A binder at this site has to satisfy a chemically mixed surface, where aromatic and aliphatic side chains lie among charged and polar ones, spread over helices, strands and loops. Covering the greasy parts can pay, but burying a polar group without a partner carries a cost. The target was an acetyltransferase (GNAT) domain protein from Leptospira, and the binder was a nanobody. All structures and outcomes here were computed, and only experiments could confirm them.

Target sequence: MEEFVLIKAKIDFIKEVYDLSNSREVRENSLNPSEIPWDVHVEWYNSKIKAAPENLFLIITDVNGEFLGQVRFQAANSEEAVISISLSKTARGRSLASKILEAACKLYAAENLEKRTILAQISKDNIPSIKSFSRAAFIYDSDFELDKKQYILMKKVI

Starting nanobody: QVQLVESGGGPVEAGGSLRLSCAASGRTFSNYNYAWFRQAPGKEREFLSVLLASDGGTSIADSVKGRFTMSRDPAKITVYLQMNGLKPEDTAVYYCAASNFVLLRDYYKASAFSDWGQGTQVTVSS

Folding the sequences together gives this model.
């Protein structure tokens, strides 16, 4: 039995993604923790659901269609893409995030045959996320500091 | 690629204010990272601010924090740089830049941006 379903994003989850993006936990792990205005989110969301395969935008649901989160890929160049993931509170757990990351990366690779590497940029104090990416076979690459916040870069060869 | 046109530069007295505009065309606003850089005569381009596609957030260089503010108008596909408390050392050509992707560790680097405007001159008299 599937624990989750990945679907290409459409307009129906725009509010759920907005609320998740503006949650305290997501904002605190962002470069700018300020709340995202609704009109900014609407413009961003509408453009992201039209994105080409290399900029894949996925909604995560349970088997009953309930929103669990989102995962996105942004092409960096012909061979690399950056992944970001946000999970709802009810979906946060030790093994679910890593399974979602593995499934999302597999889907991305199948749709983007030129891509070789998926990159993740993670706040250094977000230990649960670092562990989830490690369980999904992301390997530590480097540290960096930005605006007095510490980050790590992790990568996965696909 | 995106076409960028800066405007709003010109002469200003020390202590004064200017608002620079960067009108963009070609691509949807939310798919691009936008940045402001400046270049004084004989110097390298200096990072001032960035607006990130990833979350819509902004970051401002420490050297101008508190005086300069970046903002946007998605309907006009335009980014702005509000510059207050201008000093003679702010005299430079100001450039708008864009790229469809930038790593967080690289957004302060001019080499991270693929599309550039022609620049607008700001001259601050003492």
């Amino acid at each position: 039995m599937e624990e989750f379903v990945l679907i290409k994003a459409k307009i129906d989850f725009i509010k759920e993604v907005y609320d998740l993006s503006n949650s305290r936990e997501v904002r605190e792990n962002s470069l700018n923790p300020s709340e995202i205005p609704w009109d900014v989110h609407v413009e961003w969301y509408n453009s992201k659901i039209k994105a080409a395969p290399e900029n894949l935008f996925l909604i995560i649901t349970d088997v009953n269609g309930e929103f669990l989160g989102q995962v996105r890929f942004q092409a960096a160049n012909s061979e690399e893409a950056v992944i970001s993931i946000s999970l709802s509170k009810t979906a946060r757990g030790r093994s679910l995030a890593s399974k979602i990351l593995e499934a999302a990366c597999k889907l991305y690779a199948a749709e983007n045959l030129e891509k070789r590497t998926i990159l993740a940029q993670i706040s250094k104090d977000n230990i649960p996320s670092i562990k989830s990416f490690s369980r999904a076979a992301f390997i530590y690459d480097s540290d960096f500091e930005l605006d007095k916040k510490q980050y790590i870069l992790m990568k996965k060869v696909i | 690629q995106v076409q960028l046109v800066e405007s709003g530069g010109g002469p200003v007295e020390a202590g004064g204010s200017l608002r620079l505009s960067c009108a963009a065309s070609g691509r949807t606003f939310s798919n691009y990272n936008y940045a402001w850089f400046r270049q004084a005569p004989g110097k390298e381009r200096e990072f001032l601010s960035v607006l990130l596609a990833s979350d819509g957030g902004t970051s401002i260089a420490d050297s101008v924090k508190g005086r300069f503010t970046m903002s946007r108008d998605p309907a006009k596909i335009t980014v702005y740089l509000q510059m207050n408390g201008l000093k003679p050392e702010d005299t430079a050509v100001y450039y708008c830049a864009a790229s469809n992707f930038v790593l967080l560790r690289d957004y302060y680097k001019a080499s991270a941006f693929s599309d550039w405007g022609q620049g607008t001159q700001v001259t601050v008299s003492s």

Numbering runs sequentially along each chain, with no antibody scheme applied. Mutations always belong to the binder, and each round was compared with the baseline, the best design up to that point.

Round 1 combined S54K/L103A. In CDR2, Ser54 had hydrogen-bonded through its backbone to the target's Arg72, while Leu103 in CDR3 had rested against the target's Gln121. The pair was a far poorer predicted binder and was dropped. It could not be placed reliably on the target. A lysine near an arginine may have been repelled, but the loss of leucine's bulk could also have mattered.

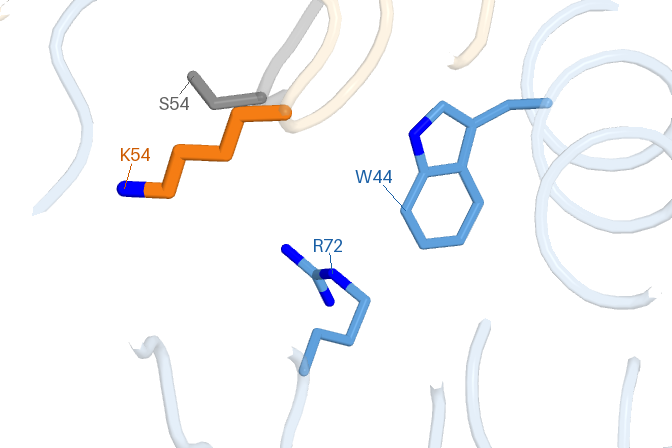
S54K beside the target's Trp44 and Arg72, with the old side chain in gray, the new one in orange and target residues in blue. Throughout, dashed lines are the polar contacts of just the one model drawn; the description keeps to bonds found in a majority of the models.

Round 2 tried S30G in CDR1, where the serine had lain against the target's Trp44 and made a backbone hydrogen bond to its Glu43. Predicted binding was essentially unchanged, so the baseline stood. Glycine only grazed the target's Ser47 and Lys48, suggesting that the serine's contacts had been worth little.

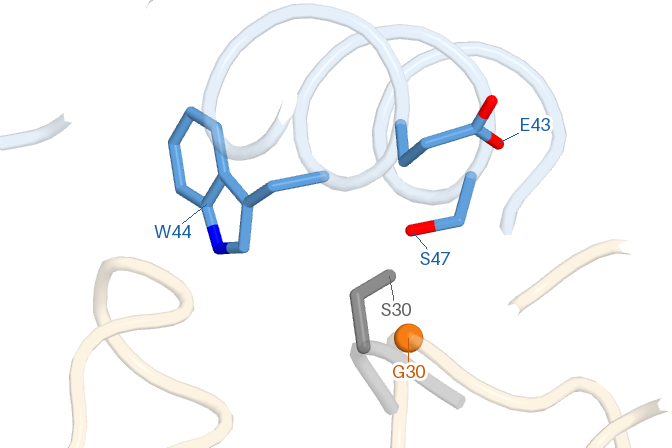
S30G with the target's Glu43, Trp44 and Ser47.

In round 3, R105K replaced a CDR3 arginine that had hydrogen-bonded to the target's Ser142 and leaned on its Phe144. The variant scored level with the baseline and was not kept. Lysine retained the Phe144 contact without the hydrogen bond, which therefore seemed dispensable.

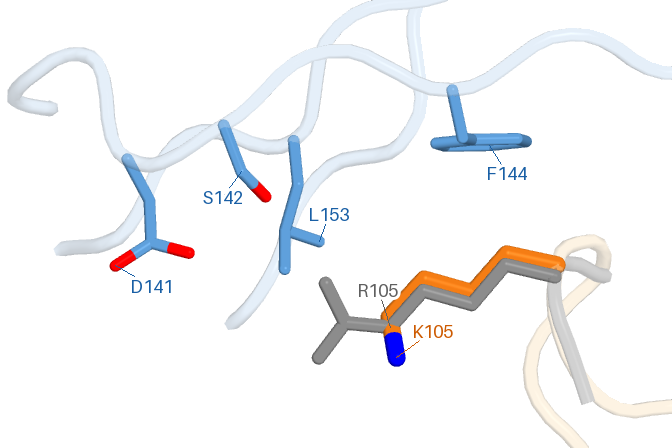
R105K with the target's Asp141, Ser142, Phe144 and Leu153.

Round 4 paired F101N/L104I in CDR3. Phe101 had covered the target's Gln74, Ala75, Ala76 and Val82. Leu104 had nestled among the target's Gln121, Phe144, Leu146 and Tyr151, with a backbone hydrogen bond to Gln121. There was no clear predicted gain or loss, and neither mutation was retained. Asn101 found no lasting contact and Ile104 met only the target's Leu31, but the binder's Val102 now reached the target's Gln74 and Val82. That substitute contact may have offset the losses.

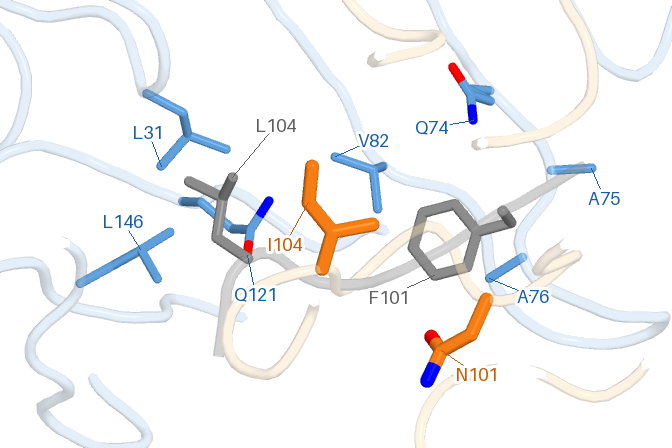
F101N/L104I with the target's Leu31, Gln74, Ala75, Ala76, Val82, Gln121 and Leu146.

Round 5 made D55S in CDR2. The aspartate had only brushed the target's Arg27, Ser30, Leu31, Asn32 and Ile36. The mutation was predicted to diminish binding and was discarded. No dependable bound arrangement emerged. Such light contacts hardly explained the loss, although a negative charge can attract a nearby arginine without touching it closely.

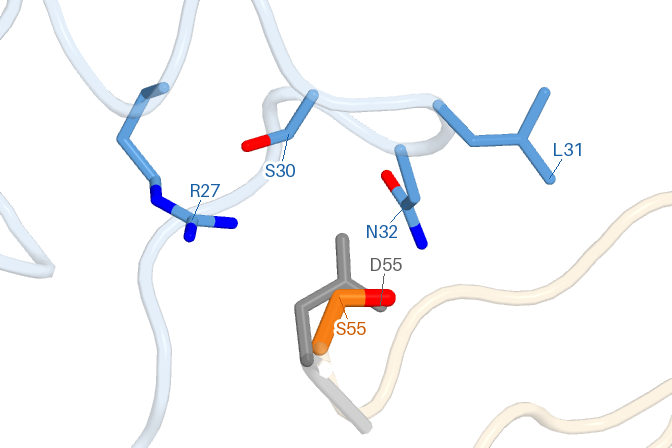
D55S laid onto the earlier design's pose, with the target's Arg27, Ser30, Leu31 and Asn32.

Round 6 brought together S30Y/F101G, replacing the serine beside the target's Glu43 and Trp44 and the phenylalanine over its Gln74, Ala75, Ala76 and Val82. This was a better predicted binder, and both mutations entered the baseline. Tyr30 lay against the target's Trp44 and Ser47, Gly101 had no persistent contact, and the binder's Arg105 lost its bond to the target's Ser142. The ring may have covered the helix better, or glycine may have let CDR3 settle differently; the round could not separate the two.

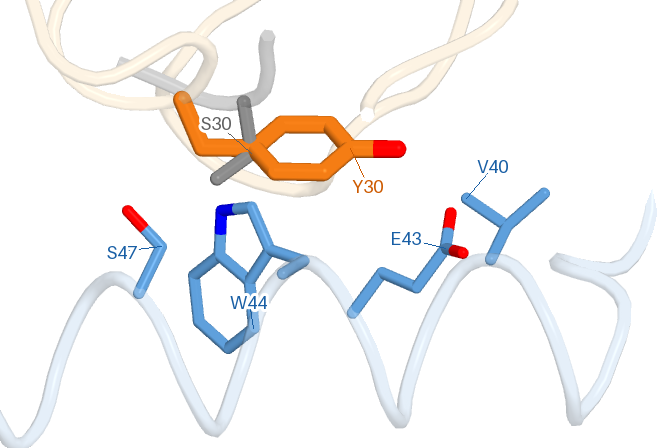
S30Y with the target's Val40, Glu43, Trp44 and Ser47.

Round 7 tested L104V, shortening the leucine that sat among the target's Gln121, Phe144, Leu146 and Tyr151. It scored below the baseline, and leucine stayed. Valine scarcely reached the target's Leu31 and Gln121, and the binder's Tyr107 also lost its contact with Leu31. Like isoleucine in round 4, valine branches close to the backbone and failed to occupy this hydrophobic patch, here apparently without compensation elsewhere.

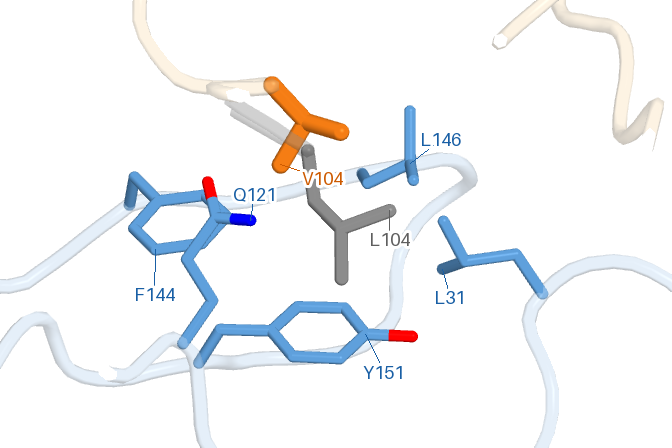
L104V with the target's Leu31, Gln121, Phe144, Leu146 and Tyr151.

Round 8 introduced R105L, at an arginine that by now only skimmed the target's Leu146. The result was a predicted gain, and the mutation was carried forward. Leucine itself made just glancing contact with the target's Leu31 and Leu146, but the binder's Asn100 gained a hydrogen bond to the backbone of the target's Ala76. The benefit was perhaps indirect, through the loop's shape or the removal of a charge that lysine had preserved.

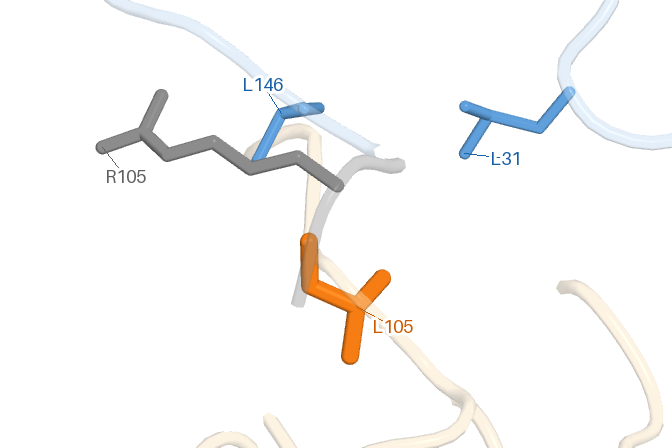
R105L with the target's Leu31 and Leu146, the old binder laid onto the new pose.

In round 9, N31S shortened a CDR1 asparagine lying at the fringe of the target's Lys48, Asn55 and Gln74. The variant was expected to be a weaker binder and was set aside. Serine remained marginally in touch with the target's Asn55 and Gln74, while the binder's Val102 came away from Gln74. The longer amide may have helped to position the neighboring loop.

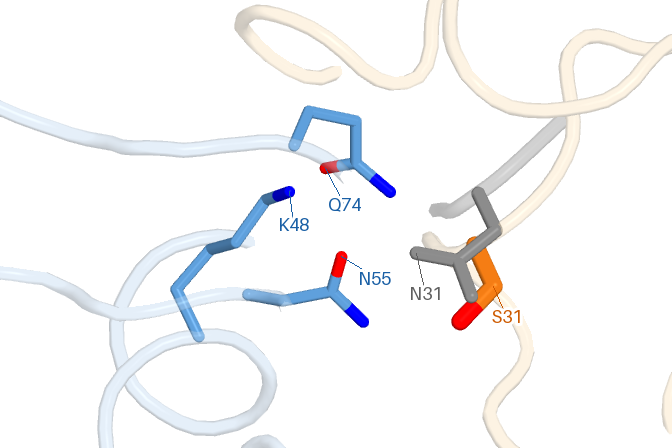
N31S with the target's Lys48, Asn55 and Gln74.

Round 10 applied Y30G. The tyrosine had spread over the target's Glu43, Trp44 and Ser47, with a backbone hydrogen bond to its Lys48. A predicted loss followed, so tyrosine remained. Glycine kept only a faint contact with Lys48. Since glycine and serine had been interchangeable in round 2, this suggested that the ring supplied useful packing that neither small residue could.

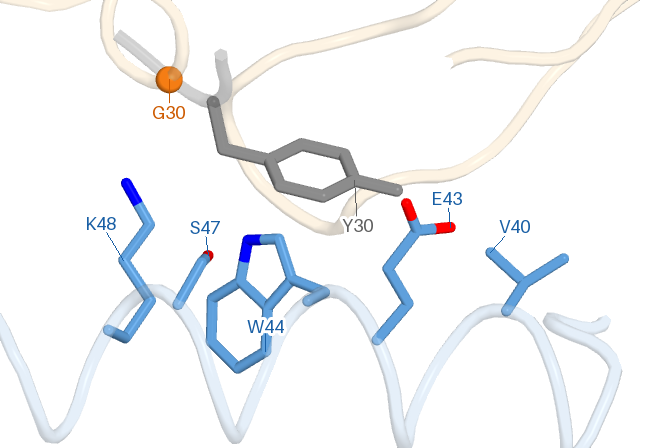
Y30G with the target's Val40, Glu43, Trp44, Ser47 and Lys48.

Round 11 tried A53F in CDR2, where the alanine's backbone had hydrogen-bonded to the target's Trp44. It scored far below the baseline and was rejected. The complex had no well-defined arrangement. A backbone bond requires close approach, and a phenyl ring probably did not fit in that space.

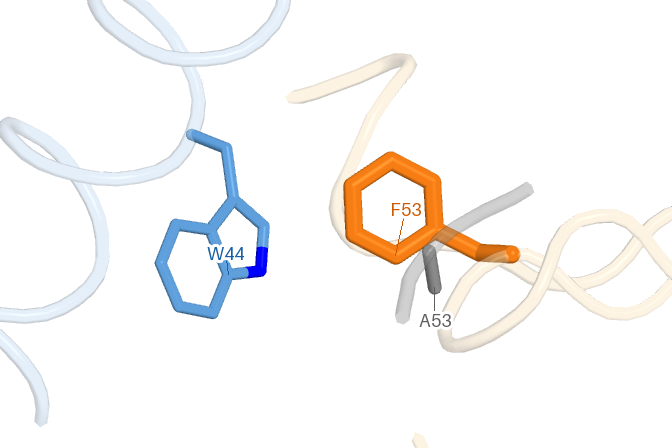
A53F with the target's Trp44.

Round 12 made L104M. The leucine had been touching the target's Leu31, Gln121, Phe144, Leu146 and Tyr151, with its backbone bonded to Gln121. Methionine was predicted to boost binding and joined the baseline. It kept the same partners and the same hydrogen bond, so the contacts alone did not explain the gain. Its flexible, unbranched chain may have fitted the patch more snugly.

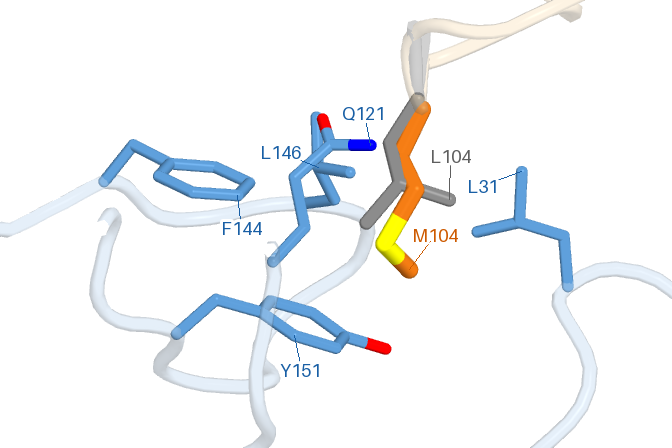
L104M with the target's Leu31, Gln121, Phe144, Leu146 and Tyr151.

Round 13 tested D55L. In this baseline the aspartate formed a salt bridge with the target's Arg27 and rested on its Ile36. The variant was expected to be a much weaker binder and was not adopted. Its position on the target was uncertain. Leucine resembles aspartate in shape but, like serine earlier, offers the arginine no countercharge, which was the likely problem.

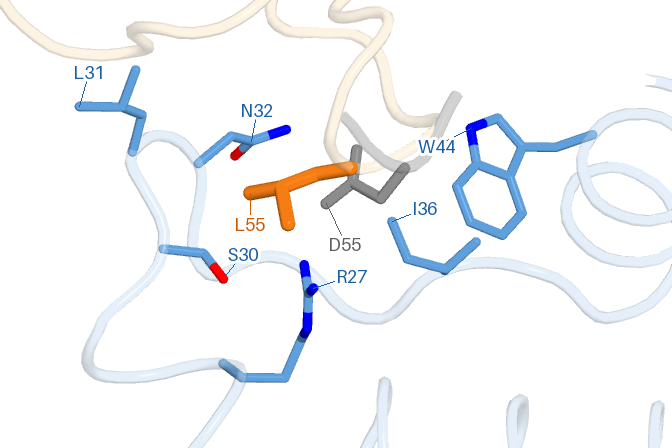
D55L laid onto the earlier design's pose, with the target's Arg27, Ser30, Leu31, Asn32, Ile36 and Trp44.

Round 14 combined N31S/D106G. The binder's Asn31 now hydrogen-bonded to the target's Asn55, and Asp106 in CDR3 lay against the target's Leu146. Together they produced a large predicted loss, and the baseline held. Ser31 merely brushed the target's Asn55 and Gln74, and Gly106 hardly met Leu146. The binder also lost the bond from Met104 to the target's Gln121 and the contact of Tyr107 with the target's Leu31. CDR3 seemed to have shifted, though this pair alone could not apportion the blame.

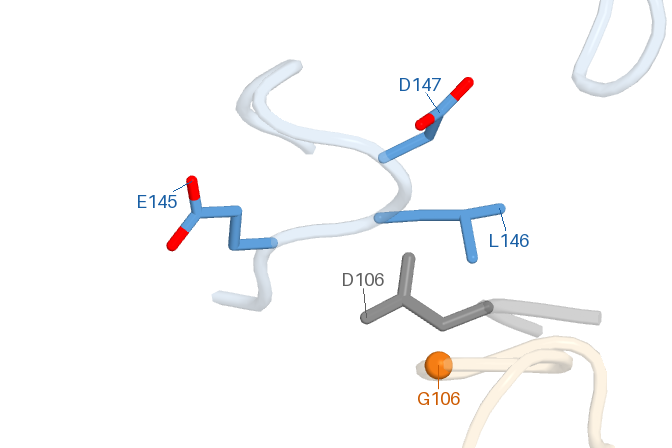
D106G with the target's Glu145, Leu146 and Asp147.

In round 15, D55F put an aromatic ring in place of the aspartate that paired with the target's Arg27 and touched its Ile36. It was a far poorer predicted binder and was dropped. Again no credible placement was found. Small polar, aliphatic and aromatic replacements had all fared worse, pointing to the carboxylate as the feature that mattered.

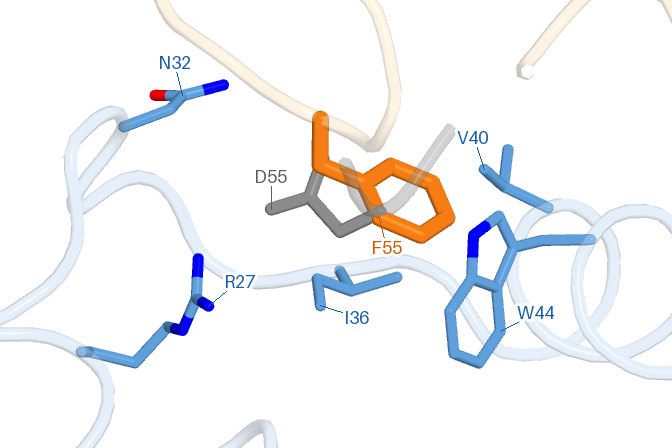
D55F with the target's Arg27, Asn32, Ile36, Val40 and Trp44.

Round 16 tried S54L, at the serine whose backbone bonded to the target's Arg72. This was predicted to diminish binding sharply, so serine was kept. The binder had no reliable bound position. Leucine is uncharged, so crowding offered a simpler explanation than repulsion for both this result and the lysine in round 1.

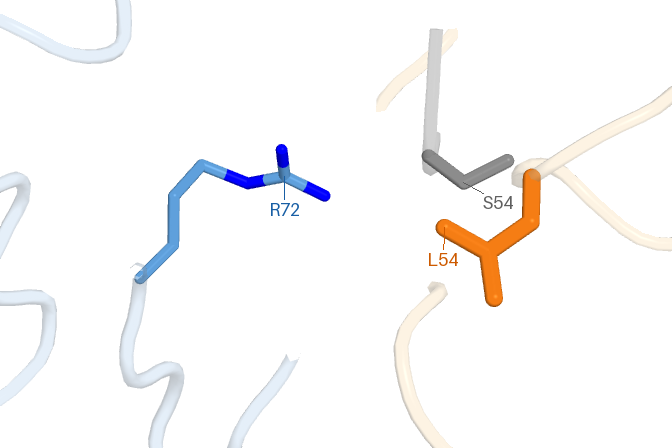
S54L with the target's Arg72.

Round 17 made D106G alone, removing the side chain that lay against the target's Leu146. It scored far below the baseline and was discarded. Glycine barely reached Leu146. The binder's Met104 lost the target's Leu31 and Gln121 backbone bond while picking up its Leu153, and Tyr30 traded a hydrogen bond to the target's Glu43 for a backbone bond to its Lys48. The binder's Asn31 gained a backbone bond to the target's Gln74. These scattered shifts suggested that Asp106 helped hold CDR3 in shape, and its removal could by itself account for a loss as large as that of round 14.

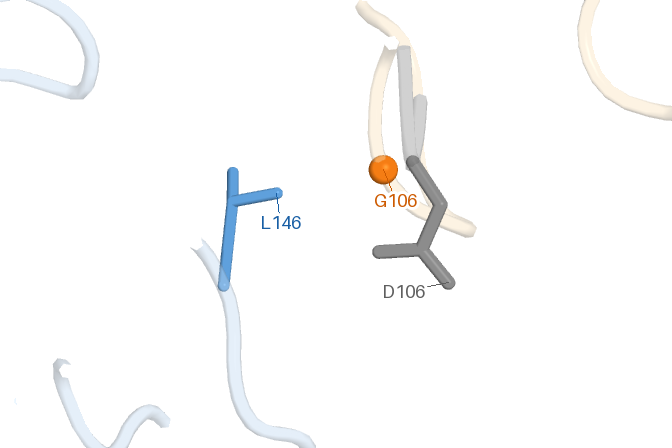
D106G with the target's Leu146, the old binder laid onto the new pose.

The best design was the one from round 12, carrying S30Y/F101G/L104M/R105L. It was a far better predicted binder than the starting nanobody, although its modelled interface was only moderately certain.

Final nanobody: QVQLVESGGGPVEAGGSLRLSCAASGRTFYNYNYAWFRQAPGKEREFLSVLLASDGGTSIADSVKGRFTMSRDPAKITVYLQMNGLKPEDTAVYYCAASNGVLMLDYYKASAFSDWGQGTQVTVSS

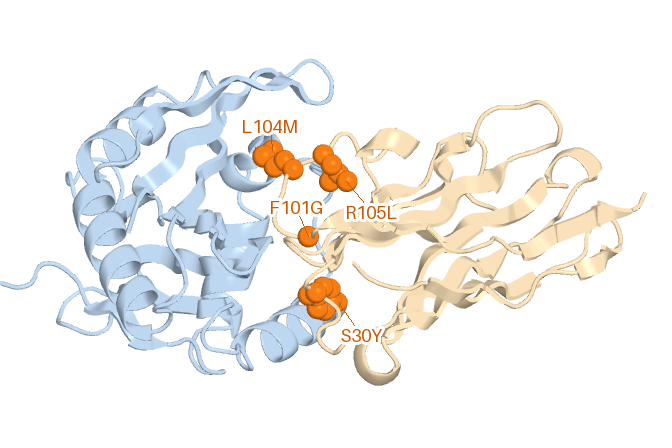
The final complex, with the target in pale blue, the binder in pale orange and the side chains that differ from the start as orange spheres.

For this target, the predictions favor tyrosine at binder position 30, covering the target's Glu43, Trp44 and Ser47, and asparagine at 31, within hydrogen-bonding reach of the target's Asn55. In CDR2 they favor small residues at 53 and 54, whose backbones bond to the target's Trp44 and Arg72, followed by aspartate at 55 to pair with its Arg27.

In CDR3, they favor a long, flexible hydrophobic residue at 104, methionine being the best of those tried, against the target's Leu31, Gln121, Phe144, Leu146 and Tyr151. Aspartate is preferred at 106, and leucine over arginine at 105. Position 101 needs no aromatic ring, with the binder's Val102 covering the target's Gln74, Ala76 and Val82 instead. The changes they argue against are bulk at 53 or 54, loss of the charge at 55, serine at 31, valine at 104, and glycine in place of the binder's Tyr30 or Asp106.